Researcher: The target is large ribosomal subunit protein bL33m from Pterygota: MRLTNVLFKKVKSKRIMVVLESVVSGHQFNAFRERLADKLEVIRFDPYIQKESLYRERKRIRSA

The starting nanobody is: QVQLVESGGGSVQAGGSLRLSCAASGNTDFVLVAGWFRQAPGKEREGVAALNTVDGSTYYADSVKGRFTVSLDNAKNTVYLQMNSLKPEDTALYYCAADGLVPPDLSLNPRLYRYWGQGTQVTVSA

Where do they meet?

Modeller: Mostly along the target's strands. With each chain numbered sequentially, the binder's CDR3 covers target L20, F29, R44 and F45, pairs with the backbone of target N30, and forms a salt bridge from its D99 to target R44. CDR1 and CDR2 gather around target R15, M17 and F32. All structures and binding changes here are computed, not measured.

Researcher: What about L to R at position 101, P to I at 103 and P to L at 104, in the binder's CDR3?

Modeller: That variant is far inferior by the score. Originally L101 lies against target L20, F29 and R44, P103 meets F29, and P104 grazes Q28. No reliable pose emerges afterwards. Arginine near target R44 may be repelled, but that mutation isn't isolated.

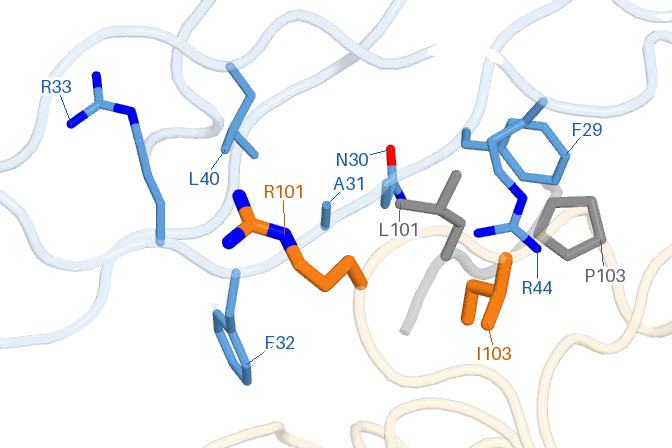
L to R at 101 and P to I at 103 are laid onto the earlier pose near target F29 and R44, with old side chains gray, new ones orange and target residues blue. Each close-up shows one of several predicted models, with close polar atoms joined by dashes; the discussion ignores those that don't recur across predictions.

Researcher: And L to F at position 101, V to L at 102 and R to Y at 114?

Modeller: This is predicted to bind more tightly and becomes the working design. F101 keeps leucine's contacts and adds target A31 and V42. L102 retains the backbone hydrogen bond to target N30, with less packing. Y114 only brushes target R44, but removes a positive charge beside it. Fuller packing or reduced repulsion could explain the gain.

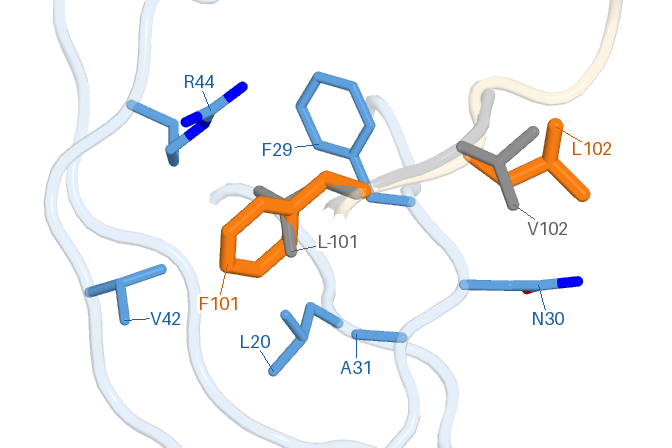
L to F at 101 and V to L at 102 appear with target F29, N30 and V42.

Researcher: F to G at position 101, L to R at 102 and Y to N at 114?

Modeller: Predicted binding is much weaker, with no dependable pose. Glycine removes the ring covering the target's hydrophobic patch, a plausible cause, though the mutations beside target N30 and R44 may contribute.

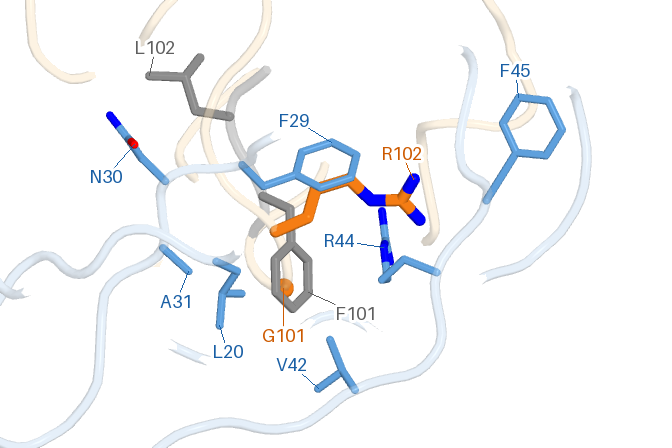
F to G at 101 and L to R at 102 are laid onto the earlier pose near target F29 and N30.

Researcher: What does G to N at position 100 do alone?

Modeller: It is superior by the score and joins the working design. Glycine lightly touches target N30, A31 and F32, and asparagine only grazes the first two, so contacts don't explain the gain. Perhaps replacing glycine steadies CDR3.

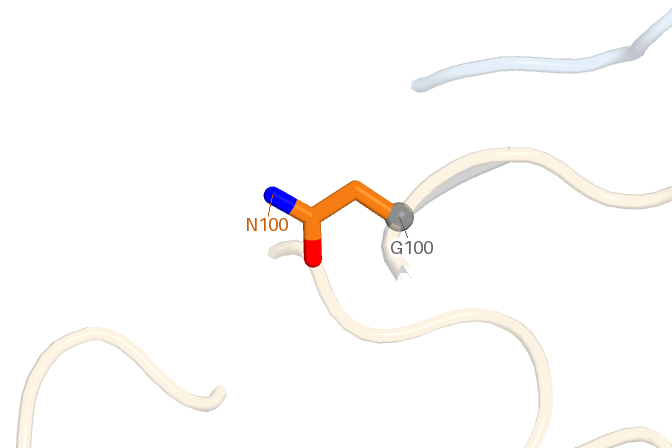
G to N at 100 is shown with no target residue close enough to draw.

Researcher: L to W at position 102?

Modeller: The variant is predicted to bind far more weakly. In the working design, L102 both rests against target N30 and bonds to its backbone. With tryptophan the binder cannot be placed confidently, suggesting that the bulky ring disturbs this pairing.

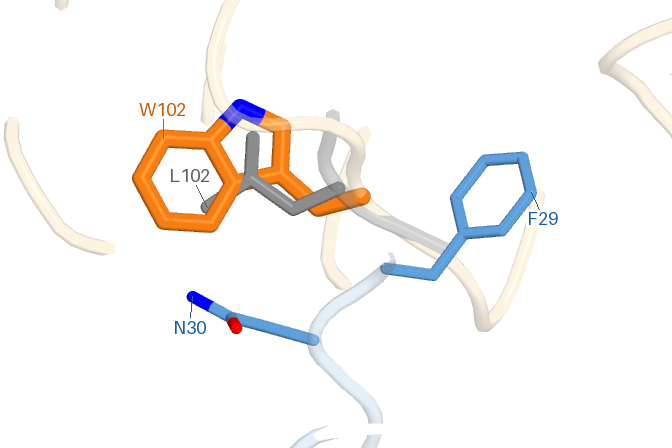
L to W at 102 appears beside target F29 and N30.

Researcher: How about F to H at position 101, L to M at 102 and Y to N at 114?

Modeller: By the score, it is greatly inferior. H101 gains a hydrogen bond to target R44 but loses L20 and V42. M102 keeps only the backbone bond to target N30, and N114 still skims R44. The new polar bond apparently cannot repay the lost packing.

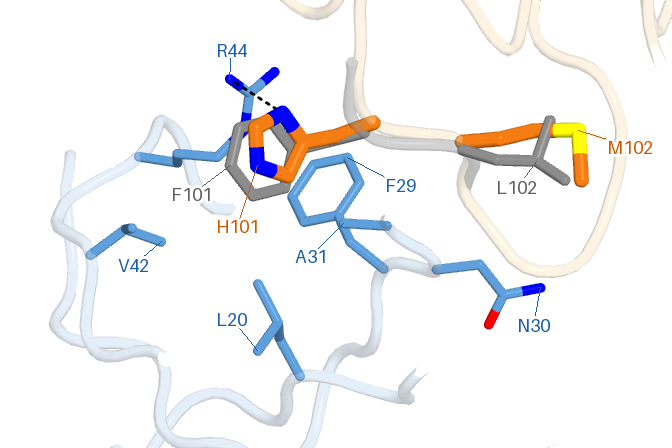
F to H at 101 and L to M at 102 appear with target L20, N30, V42 and R44.

Researcher: F to L at position 30 in CDR1, with L to Q at 102 and P to W at 103?

Modeller: Much weaker binding is predicted. Beforehand, binder F30 lies against target F32 and R33, L102 against N30, and P103 against F29. The new pose is too uncertain to read. Losing proline may loosen the loop, but any of these mutations could be responsible.

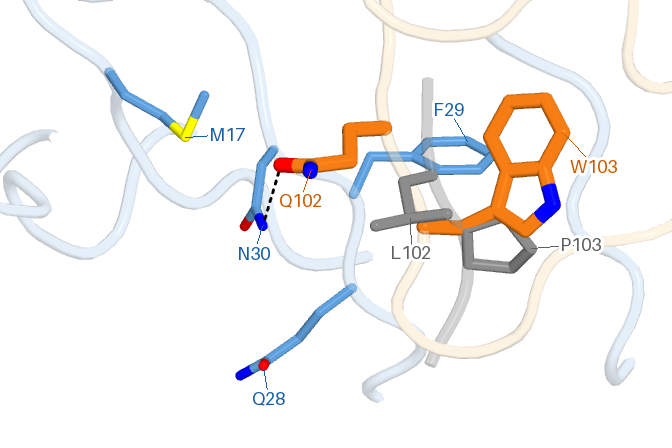
L to Q at 102 and P to W at 103 appear near target Q28, F29 and N30.

Researcher: L to V at position 112, in CDR3?

Modeller: That is far inferior by the score. L112 presses on target F29 and makes a backbone hydrogen bond to R44. Valine loses the bond and scarcely reaches target F29 or F45, so leucine's extra length seems to matter.

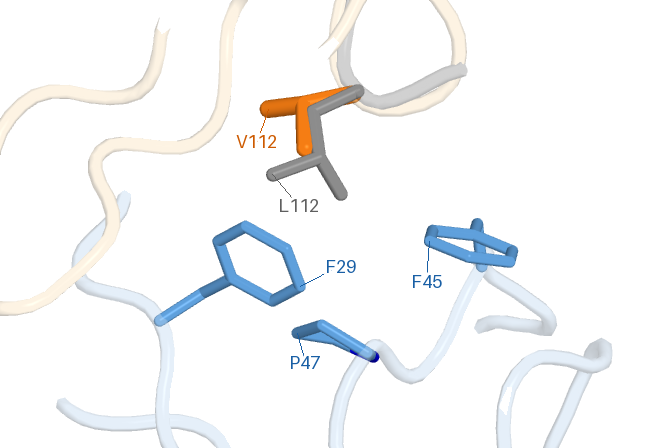
L to V at 112 is shown with target F29, F45 and P47.

Researcher: F to T at position 101?

Modeller: It is predicted to bind much more weakly, and no convincing pose remains. Small, polar threonine probably cannot cover target L20, F29 and V42 as phenylalanine does.

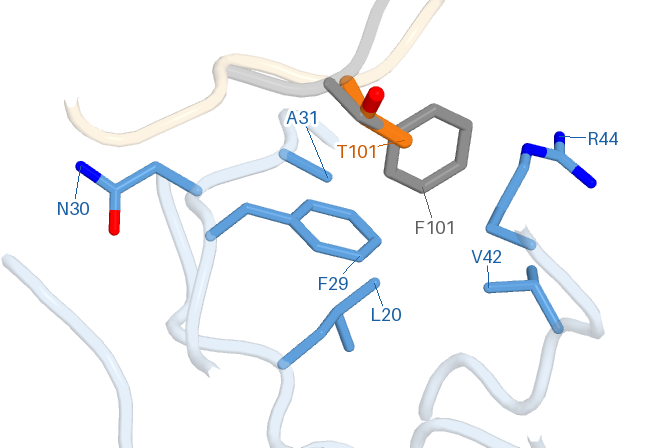
F to T at 101 appears among target L20, F29, V42 and R44.

Researcher: What about F to Y at position 30, L to N at 32 and Y to F at 114?

Modeller: The score makes this far inferior, and its placement is unresolved. Binder L32 normally sits against target M17, A31 and F32, a greasy surface that probably suits asparagine poorly. Adding a hydroxyl near target F32 and removing one near R44 could also matter.

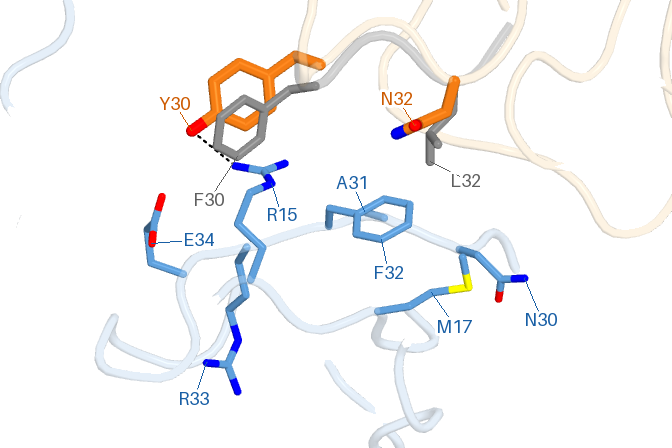
F to Y at 30 and L to N at 32 appear with target M17, A31, F32 and R33.

Researcher: N to D at position 100, P to A at 104 and R to N at 111?

Modeller: This one is predicted to bind more weakly. D100 still grazes target N30 and A31, N111 keeps the contact with target F45, and A104 gains a backbone bond to target Q28. These contacts don't account for the decline.

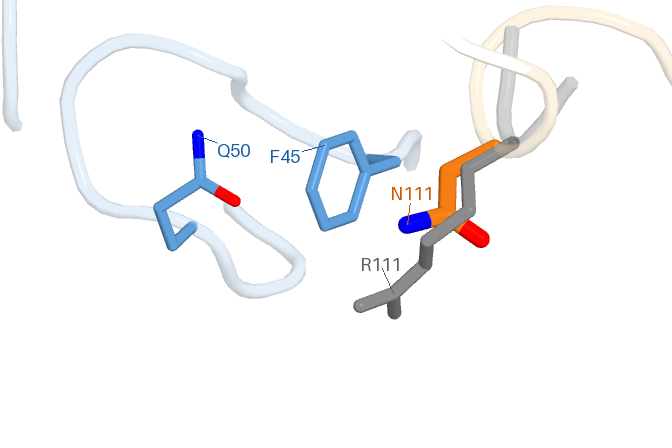
R to N at 111 is shown beside target F45 and Q50.

Researcher: F to G at position 30, L to I at 32 and N to T at 100?

Modeller: It is inferior by the score. G30 gives up packing against target F32 and R33, while I32 keeps target F32 but loses M17 and A31. T100 makes only glancing contacts. Thinner CDR1 packing may be the cause, though binder L102 also loses its packing on target N30.

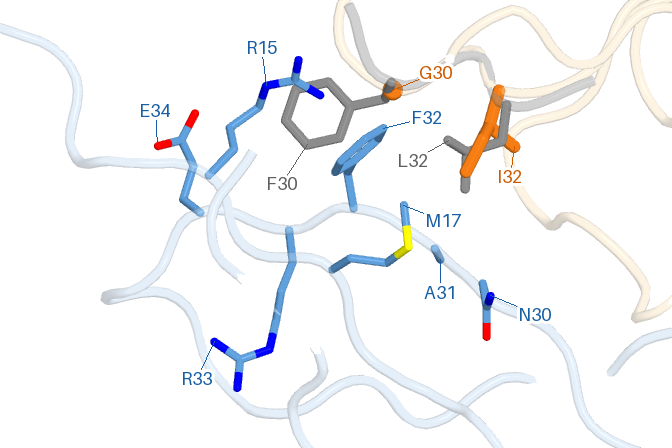
L to I at 32 and F to G at 30 appear near target M17, A31 and F32.

Researcher: And F to L at position 101, restoring the original residue?

Modeller: Predicted binding is about unchanged, so the working design keeps F101. Leucine holds target F29 and R44 while losing L20, A31 and V42. A sizeable hydrophobic side chain seems sufficient, and the earlier gain may owe more to position 102 or 114.

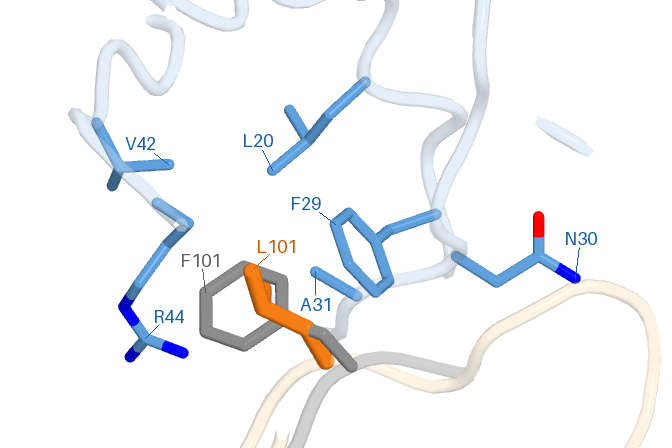
F to L at 101 is shown with target L20, F29, V42 and R44.

Researcher: F to G at position 30, P to K at 104 and Y to G at 114?

Modeller: The variant is roughly level by the score and isn't kept. G30 only brushes target R15 and F32, and G114 loses its faint touch on target R44. K104 gains a backbone bond to target Q28. Either that compensates, or the two rings contribute little.

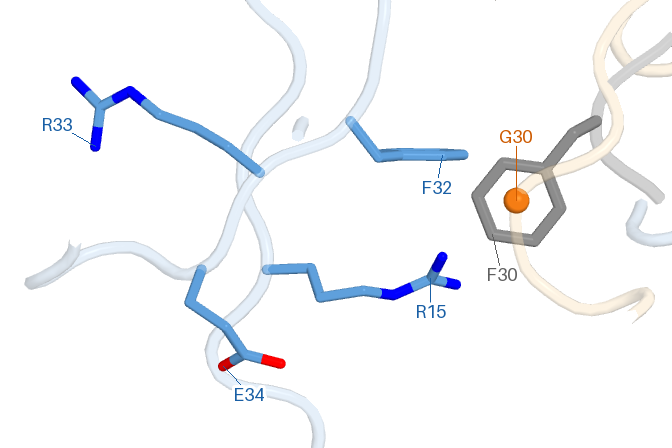
F to G at 30 appears beside target R15, F32 and R33.

Researcher: L to V at position 32?

Modeller: It is predicted to bind about as tightly, and L32 stays. Valine loses target M17 and A31 but keeps F32, which suggests that a smaller hydrophobic contact is enough here.

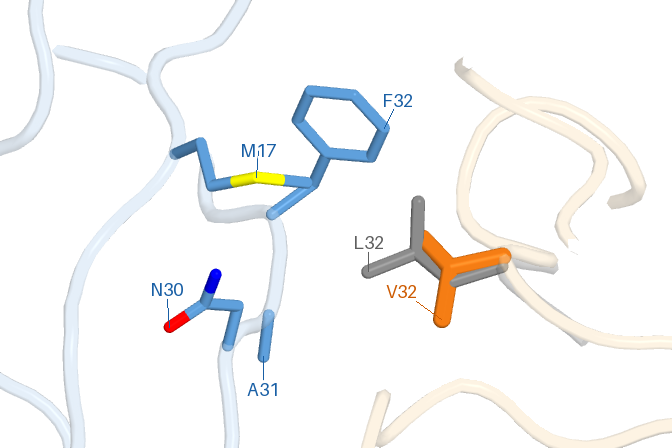
L to V at 32 is shown with target M17, A31 and F32.

Researcher: F to W at position 30?

Modeller: The score hardly moves, so phenylalanine stays. Tryptophan adds target R15 and E34 to the contacts with F32 and R33, while binder L102 loses packing on target N30. The larger ring brings no evident net benefit.

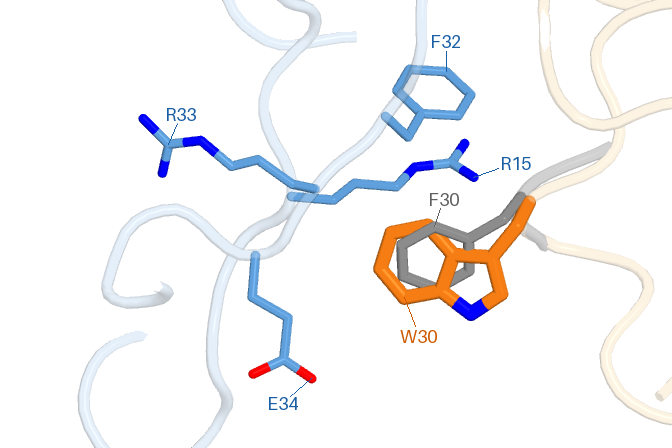
F to W at 30 appears with target R15, F32, R33 and E34.

Researcher: R to K at position 111?

Modeller: The two are comparable by the score, and arginine remains. Both lie against target F45, plausibly through their long aliphatic stems.

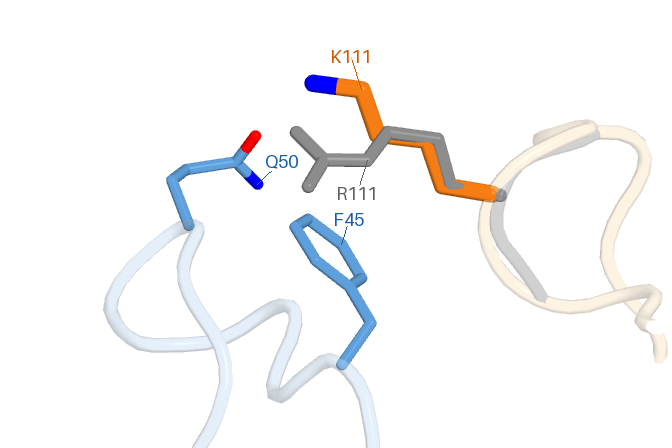
R to K at 111 is shown near target F45 and Q50.

Researcher: Which design is best overall?

Modeller: The working design carrying G to N at 100, L to F at 101, V to L at 102 and R to Y at 114. It is predicted to bind far more tightly than the start, with moderate confidence in its interface.

Its sequence is: QVQLVESGGGSVQAGGSLRLSCAASGNTDFVLVAGWFRQAPGKEREGVAALNTVDGSTYYADSVKGRFTVSLDNAKNTVYLQMNSLKPEDTALYYCAADNFLPPDLSLNPRLYYYWGQGTQVTVSA

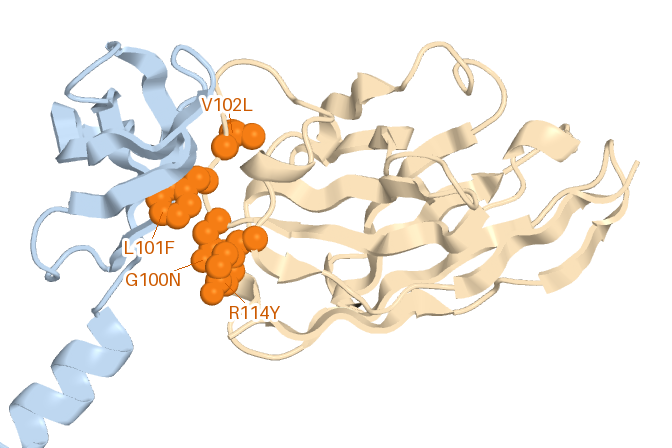
The whole complex shows the target in pale blue and the binder in pale orange, with side chains that differ from the start as orange spheres.

Researcher: What does this target want from a binder?

Modeller: The predictions favor hydrophobic cover around target F29, with phenylalanine or leucine at binder position 101 and leucine at 112. The best design also keeps P103 against that ring, D99 paired with target R44, and L102 bonded to the backbone of target N30. Asparagine is preferred to glycine at 100, and an uncharged residue at 114 may help beside target R44.

Elsewhere in the binder, leucine or valine suits 32, arginine or lysine suits 111, and 30 appears tolerant. The clearest things to avoid, each costly alone in the predictions, are small, polar threonine at 101, bulky tryptophan at 102 and the shorter valine at 112.